# Nanobody substitutions at the surface of a Sneathiella DUF1971 protein

Target, a DUF1971 domain-containing protein from Sneathiella: MADPFQNLTKYSETPVFTEKSVPKSLQAAHSTKPGVWGKLCVLTGGLEFVLEAPVPVATFIQSGNHAVIEPTVRHHVQVTQPVTFKVEFYRG

Starting nanobody (VHH): QVQLVESGGGLVQPGGRLRLSCAASGFTFEPSIMQWYRQSPGTERELVAAIDVHFDTTDYGDSVKGRFTISRDNAKTTVYLEMNSLKPEDTATYYCSAFSLLDQYWGRGTQVTVSS

In silico complex, binder last:
């Protein structure tokens, strides 16, 4: 229903990462800058998207699906199987 | 035209320091990731350091972690590599690289030689 990207403009994206090329820093807690939204798009395979909270919440994201990265929200990915993915960046 | 121009290389003694600069221009879309690679003769290029401008994260090769620091001037598209505690095995041609959308761009390189 509510598409957080509907009123935002895509302005950048990462290269496509694989299980071998994903930066170590993305597999530890990190966040986007204020005002920067991320759309983590899984192209093949899958990965776990983990929101950092008092209790971490993990969601497995399969190909054709995405995770929403809200500005400044701390998260990481866990990559335990073959995957290709990218992050698209949006702002208002 | 996209251009990446490295500078700051040179000859330095072991234990010394250098600061490399990479001036980027001509990009239609802001680079998402800017990187330093290095290559010694007879080897493949290896990643030295990377900075992701949206996550504000850095990544380092194991052999340089703790000694090298990548940074970026947000007012200009210039990336830096501060190299401390240099060792002879750091001798290489250092290349700046940037990703803009799906394309990867390379500079021509700057030589760093660490020798007594």
């Amino acid at each position: 229903m509510a598409d957080p990207f509907q009123n935002l403009t895509k302005y950048s994206e990462t290269p496509v990462f694989t299980e071998k090329s994903v930066p170590k820093s993305l597999q530890a807690a990190h966040s986007t800058k204020p005002g920067v939204w991320g759309k983590l798009c899984v192209l093949t395979g899958g990965l776990e998207f983990v929101l950092e909270a008092p209790v971490p919440v993990a969601t497995f994201i399969q190909s054709g699906n995405h995770a929403v990265i809200e500005p400044t929200v701390r998260h990481h990915v866990q990559v335990t199987q073959p995957v290709t993915f990218k992050v698209e960046f949006y702002r208002g | 035209q996209v251009q990446l121009v490295e500078s700051g290389g040179g000859l330095v003694q072991p234990g010394g320091r250098l600061r490399l600069s990479c001036a980027a221009s001509g990009f239609t879309f802001e680079p998402s990731i800017m990187q330093w690679y290095r290559q010694s003769p007879g080897t493949e290029r290896e990643l030295v350091a990377a900075i992701d401008v949206h996550f504000d994260t850095t990544d380092y090769g194991d052999s340089v972690k703790g000694r090298f620091t990548i940074s970026r001037d947000n007012a200009k598209t210039t990336v830096y590599l501060e190299m401390n505690s240099l060792k002879p095995e750091d001798t290489a041609t250092y290349y700046c690289s940037a990703f803009s959308l799906l394309d990867q761009y390379w500079g021509r390189g700057t030589q760093v030689t660490v020798s007594s």

The site combined target strand residues, including Y11, S12, E13, V87 and F89, with a helical stretch at K24 to L26 and loops carrying P15, F17, P23 and H30 to K33. The binder's CDR1 started beside target E13, P15 and F17, its CDR2 reached from the helix to K33, and its CDR3 touched P15. Numbering is sequential along each chain and follows no antibody scheme. All structures and binding outcomes here were computed, and none was measured.

## CDR3 and CDR1 near target E13

Round 1 made the substitution L102S in CDR3, where the leucine had no stable contact with the target. Predicted affinity was much higher, and this became the best design so far.

The serine only grazed target E13, which hardly explained the gain. Elsewhere, binder E30 gained packing on target Y11 and a salt bridge to R91, binder H54 met target S12, and binder D62 lost its salt bridge to target K24. The benefit may have come indirectly, from a shift in how the nanobody sat.

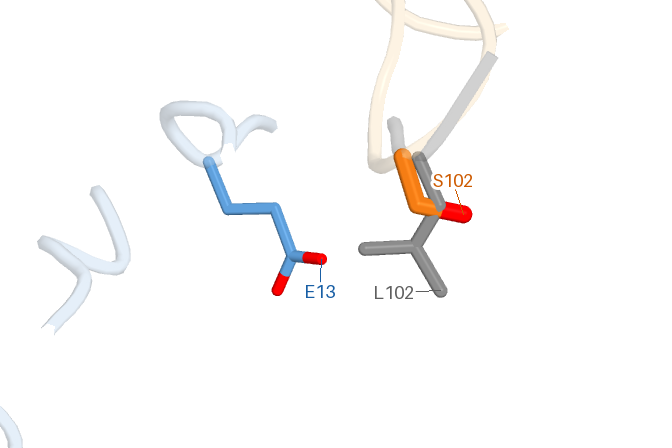
L102S beside target E13, with the old side chain in gray, the new one in orange and target residues in blue. These views use one predicted model apiece and draw its polar contacts as dashes; the discussion ignores those that don't recur across predictions.

Round 2 tried S32T in CDR1. The serine hydrogen-bonded to the backbone of target E13 and lay against T14. The substitution was predicted to impair binding and was dropped. Threonine touched both residues but lacked the hydrogen bond, and binder E30 lost its contacts with target Y11 and R91. The extra methyl group probably kept the hydroxyl from its backbone partner.

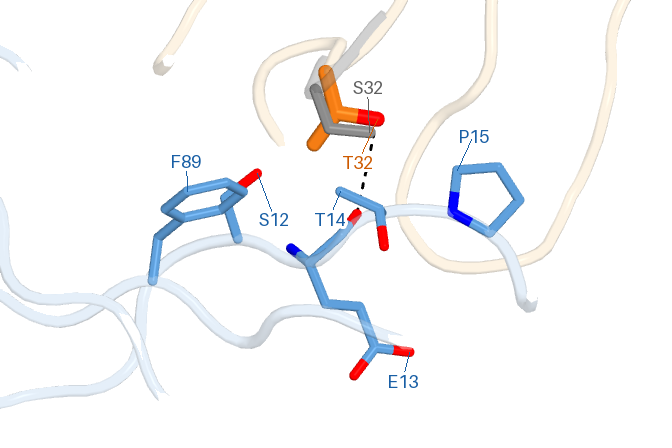
S32T with target S12, E13, T14, P15 and F89.

## CDR2 between target P23 and K33

Round 3 introduced D52F/D56N. Binder D52 had only brushed target T14 and F89, while binder D56 rested on target K33. The pair was predicted to improve binding and was carried forward.

F52 packed against target P23, and N56 hydrogen-bonded to target S31, including a bond between their backbones. Binder T57 lost a hydrogen bond to target S25. An aromatic ring plausibly suited the nonpolar proline surface better than a carboxylate, although neither substitution was tested alone.

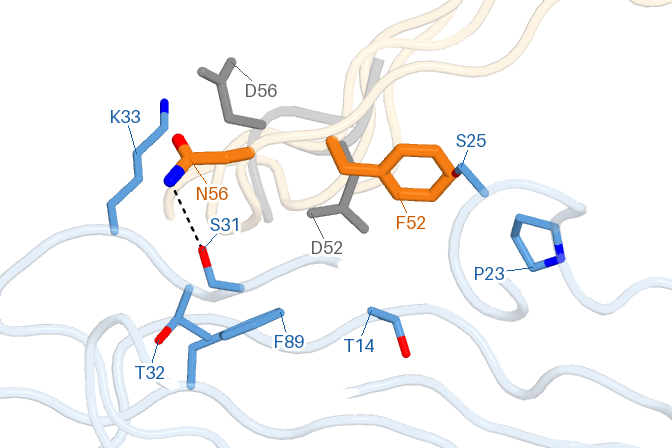
D52F/D56N among target T14, P23, S31, K33 and F89.

## Around target E13, P15 and F17

Round 4 changed the CDR1 isoleucine that sat on target P15 and F17, with I33L. Predicted affinity was lower, so isoleucine stayed. Leucine kept P15 but lost F17, which binder F52 now touched. Binder N56 also lost its backbone bond to target S31, and binder T57 its packing on target S25. Since the two side chains are isomers, shape was the likely issue in this setting.

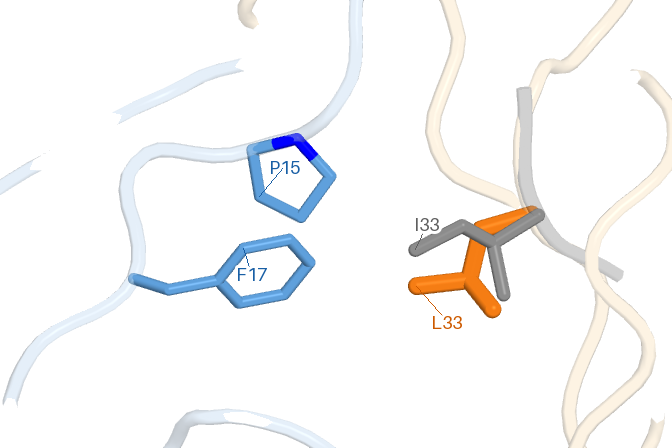
I33L against target P15 and F17.

In round 5, F99S replaced a CDR3 ring that lay on target P15. This was expected to hurt and was not kept. Serine still reached P15, and binder F52 gained contact with target L26. A small polar side chain probably covered the proline less well than an aromatic face did.

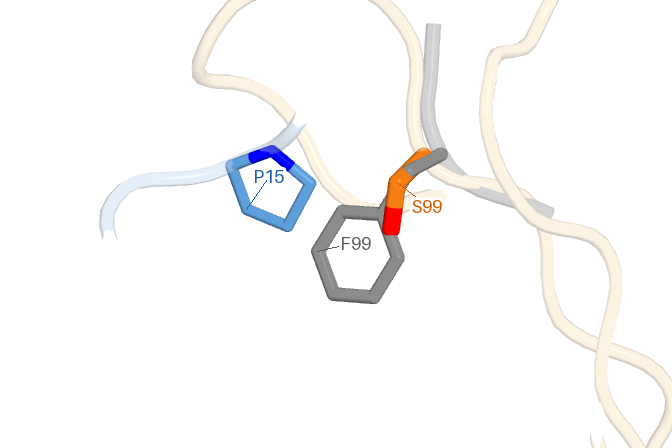
F99S next to target P15.

Round 6 tested L101V, shortening a CDR3 side chain that leaned on target E13. Predicted affinity was about the same, and leucine was retained. Valine kept the E13 contact, and binder F52 again reached target L26. The extra length of leucine seemed to matter little.

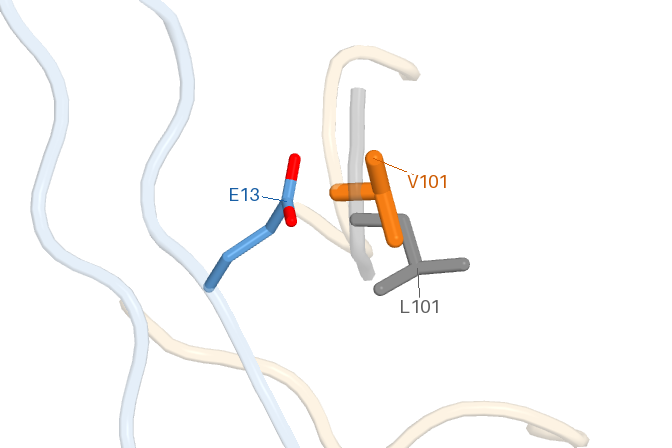
L101V next to target E13.

## CDR2 along the target's H30 to K33 loop

Round 7 made N56H, replacing the asparagine that hydrogen-bonded to target S31. Predicted binding was essentially unchanged, and the best design so far stood. Histidine preserved the bond between the backbones, lost the other bond to S31 and settled against target K33. Binder F52 picked up target L26. These exchanges may have balanced, or each may have been worth little.

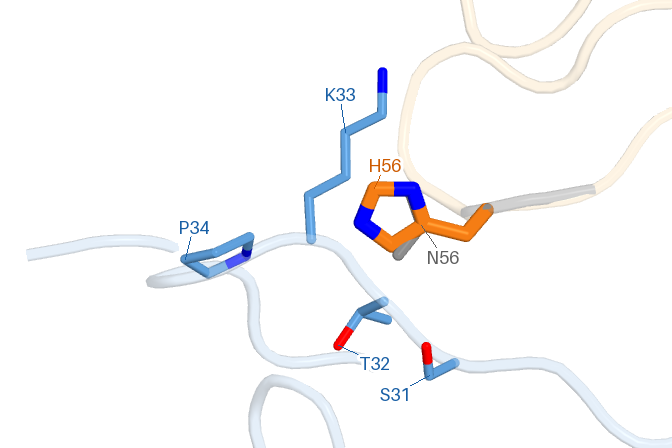
N56H with target S31, T32, K33 and P34.

Round 8 replaced the same S31-bonded asparagine of the binder with N56Q. It was expected neither to help nor to hurt, and N56 remained. Glutamine lay against target K33 with no bonds to S31. Binder V53 lost its backbone bond to target K33, and binder T57 its contact with target H30. This tolerance suggested that the S31 bonds were dispensable.

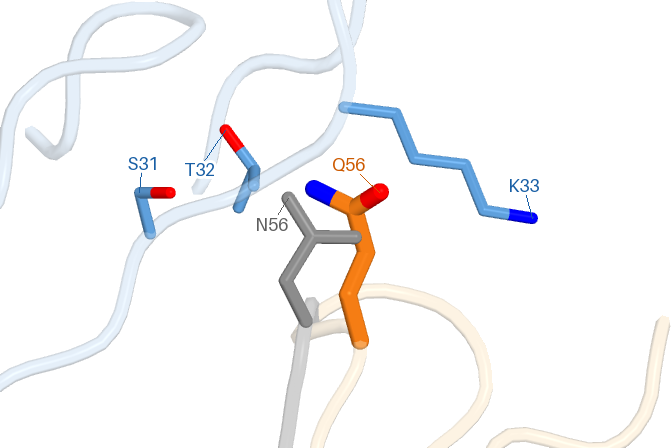
N56Q with target S31, T32 and K33.

Round 9 combined F52Y/F55T. Binder F52 touched target P23, and binder F55 occupied a largely nonpolar pocket of target L26, H30, T32, V87 and F89. The pair was predicted to weaken binding and was set aside.

Y52 kept the P23 contact. T55 touched target H30, S31 and T32 but none of the pocket's hydrophobic residues, and binder N56 lost its backbone bond to S31. A polar group at this pocket was a plausible cause, though the new tyrosine hydroxyl could also have contributed.

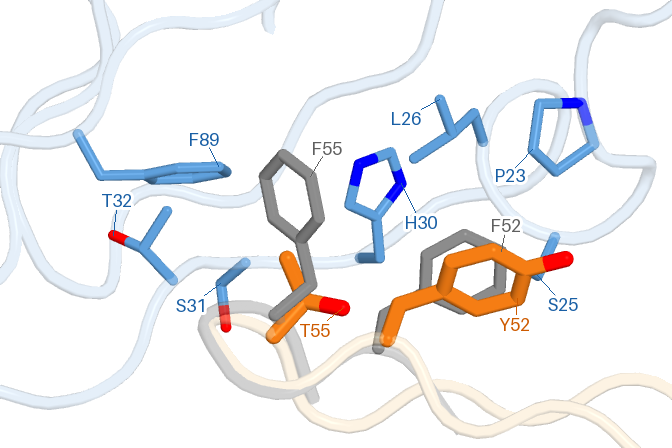
F52Y/F55T among target P23, L26, H30, S31, T32 and F89.

## CDR1 and the pocket at target F89

Round 10 tried P31G/S32K in CDR1. The proline skimmed target S12, while the serine bonded to the backbone of target E13 and touched T14. Predicted affinity was far lower, and both substitutions were discarded.

G31 made a backbone hydrogen bond to target S12, but K32 lost the serine's contacts and scarcely reached target Y11. Binder E30 let go of target Y11 and S12, and binder I33 moved from target P15 to T14. New contacts formed from binder F52 to target F17 and from binder F99 to target E13. As in round 2, losing the serine's hydrogen bond may have unsettled CDR1, and glycine's flexibility could have added to the cost.

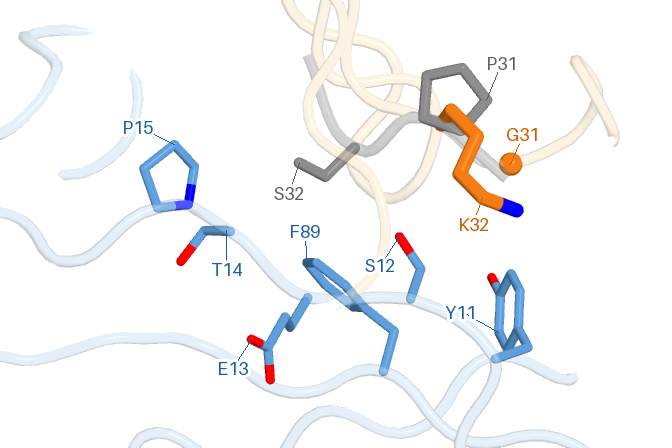
P31G/S32K along target Y11 to P15, with F89.

Round 11 made I33F/F55T, changing the binder's isoleucine on target P15 and F17 and its phenylalanine in the pocket. This was predicted to impair binding severely and was not adopted.

F33 left both partners for target P23, and T55 again reached only target H30, S31 and T32. Binder F52 gained target F17 and L26, while binder N56 lost its backbone bond to S31 and binder T57 its packing on target S25. A bulky ring at 33 may have compounded a polar residue at 55, but their effects could not be separated.

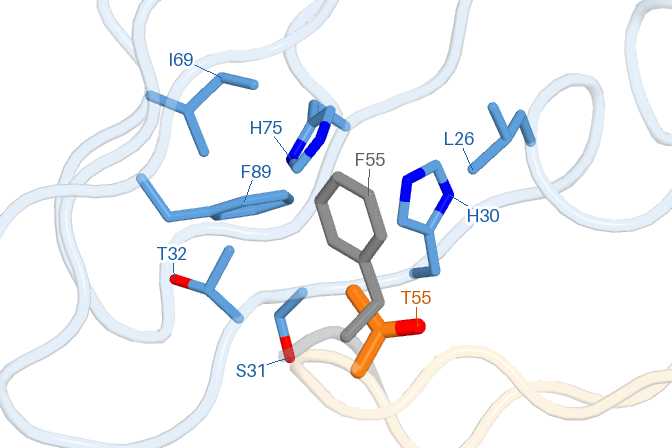
F55T among target L26, H30, T32, I69, H75 and F89.

## The target helix and nearby P15

Round 12 tested T57A in CDR2, where threonine lay against target S25 and H30. The substitution was predicted to strengthen binding and joined the best design so far.

Alanine made only glancing contact with those residues, while binder F52 extended its packing to target F17 and L26. The smaller side chain may have let CDR2 settle more closely. Those F52 contacts had also appeared in unfavorable variants, so they were not a full explanation.

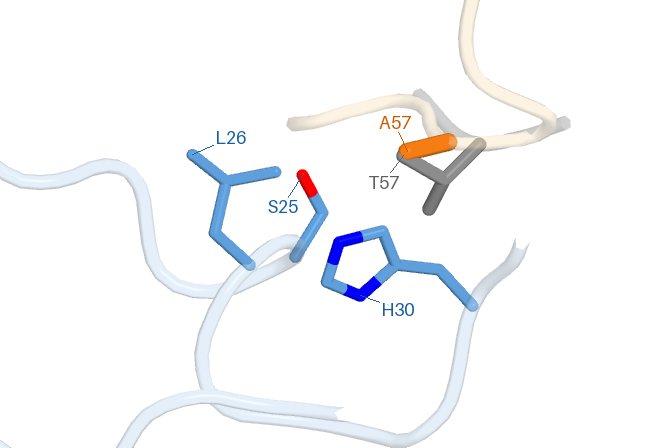
T57A beside target S25, L26 and H30.

Round 13 added a hydroxyl to the CDR3 ring on target P15, through F99Y. Predicted affinity held level, and phenylalanine was kept. Tyrosine rested on P15 as well. Together with F99S, this suggested that the ring was the useful feature.

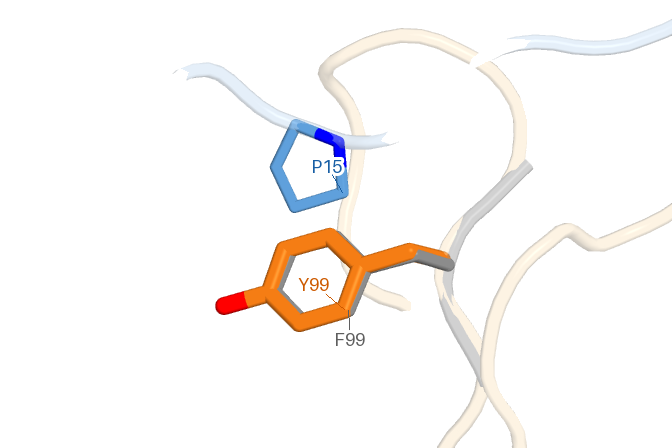
F99Y next to target P15.

Round 14 introduced A57K/D59F. Binder A57 lightly touched target S25 and H30. Binder D59 hydrogen-bonded to the backbone of target K24 and S25, and also bonded to and packed against the serine itself. The pair was expected to hurt greatly and was rejected.

K57 packed against target S25 and H30 and bonded to the backbone of A29, but F59 barely reached S25. Binder F52 lost target F17 and L26, and binder N56 lost a bond to target S31. Aspartate suits the exposed backbone NH groups at the start of a helix, which phenylalanine cannot satisfy. That loss was a likely cost, possibly alongside crowding by the lysine.

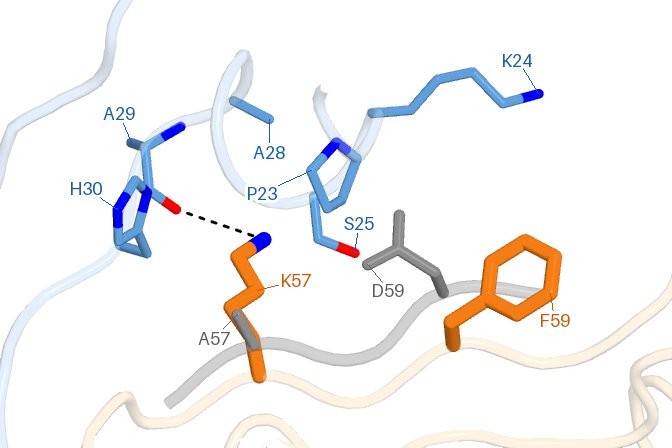
A57K/D59F with target P23, K24, S25, A28, A29 and H30.

## The hydrophobic contacts and the edge of CDR2

Round 15 paired I33L/F55V. Binder I33 sat on target P15 and F17, and binder F55 by then contacted target L26, H30, T32, I69, H75, V87 and F89. Predicted binding was about the same, and the pair was not carried forward.

L33 kept only target F17, and V55 only target H30 and F89. The contacts did not explain this tolerance, particularly as I33L alone had been unfavorable before T57A was present. Valine resembles threonine in size, so polarity may have mattered more than bulk at 55, though the accompanying substitutions differed.

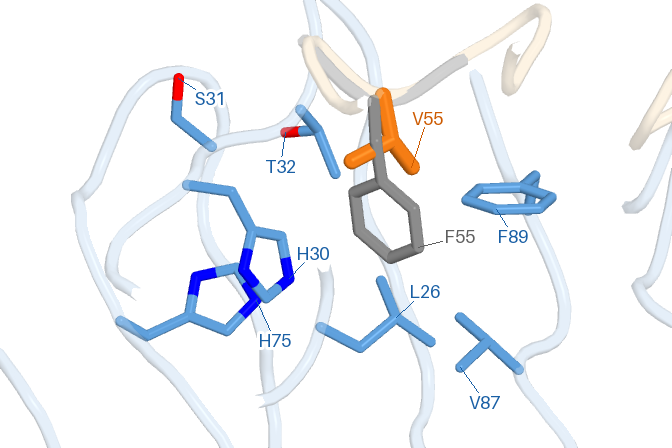
F55V among target L26, H30, T32, H75, V87 and F89.

Round 16 made T58V at a CDR2 position in marginal contact with target S25. No real change in affinity was predicted, and threonine stayed. Valine was just as peripheral, which suggested that the hydroxyl contributed little to the interface.

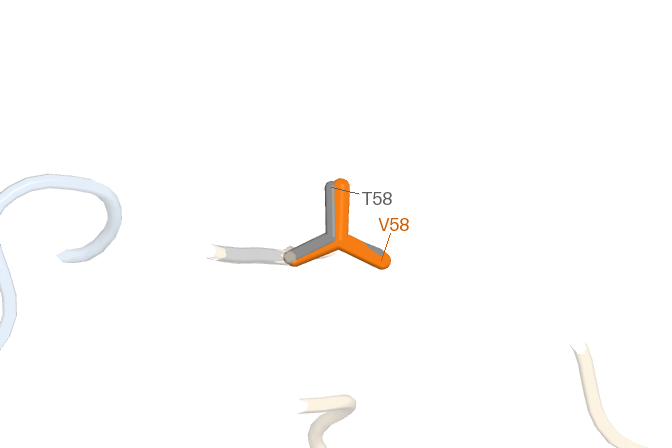
T58V, with no target residue close enough to be drawn.

## What the target wants from a binder

The best design overall came from round 12 and carried D52F/D56N/T57A/L102S. Its predicted affinity was far higher than that of the starting nanobody, and its interface was modelled with confidence.

Final nanobody: QVQLVESGGGLVQPGGRLRLSCAASGFTFEPSIMQWYRQSPGTERELVAAIFVHFNATDYGDSVKGRFTISRDNAKTTVYLEMNSLKPEDTATYYCSAFSLSDQYWGRGTQVTVSS

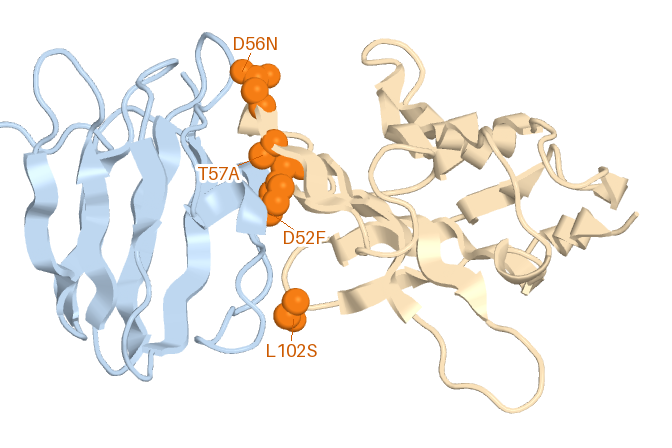
The whole final complex, with the target in pale blue, the binder in pale orange and the side chains that differ from the start as orange spheres.

The predictions favored a nonpolar center. Binder I33 covered target P15 and F17, an aromatic residue at binder 99 lay on P15, and binder F52, introduced together with N56, met target F17, P23 and L26. Binder F55 filled the pocket by target V87 and F89, where valine was tolerated in one pairing.

Around that center, they favored short polar side chains that bond to the target backbone: binder S32 at target E13, and probably binder D59 at target K24 and S25. Binder E30, V53 and H54 also made polar contacts but were never varied. Alanine was preferred to threonine at binder 57 and serine to leucine at 102, while 56, 58 and 101 accepted modest changes.

The predictions argued against threonine at binder 32, serine at 99 and leucine alone at 33. On the evidence of paired substitutions only, they also disfavored lysine at 32 or 57, glycine at 31, phenylalanine at 33 or 59, and polar threonine in the pocket at 55.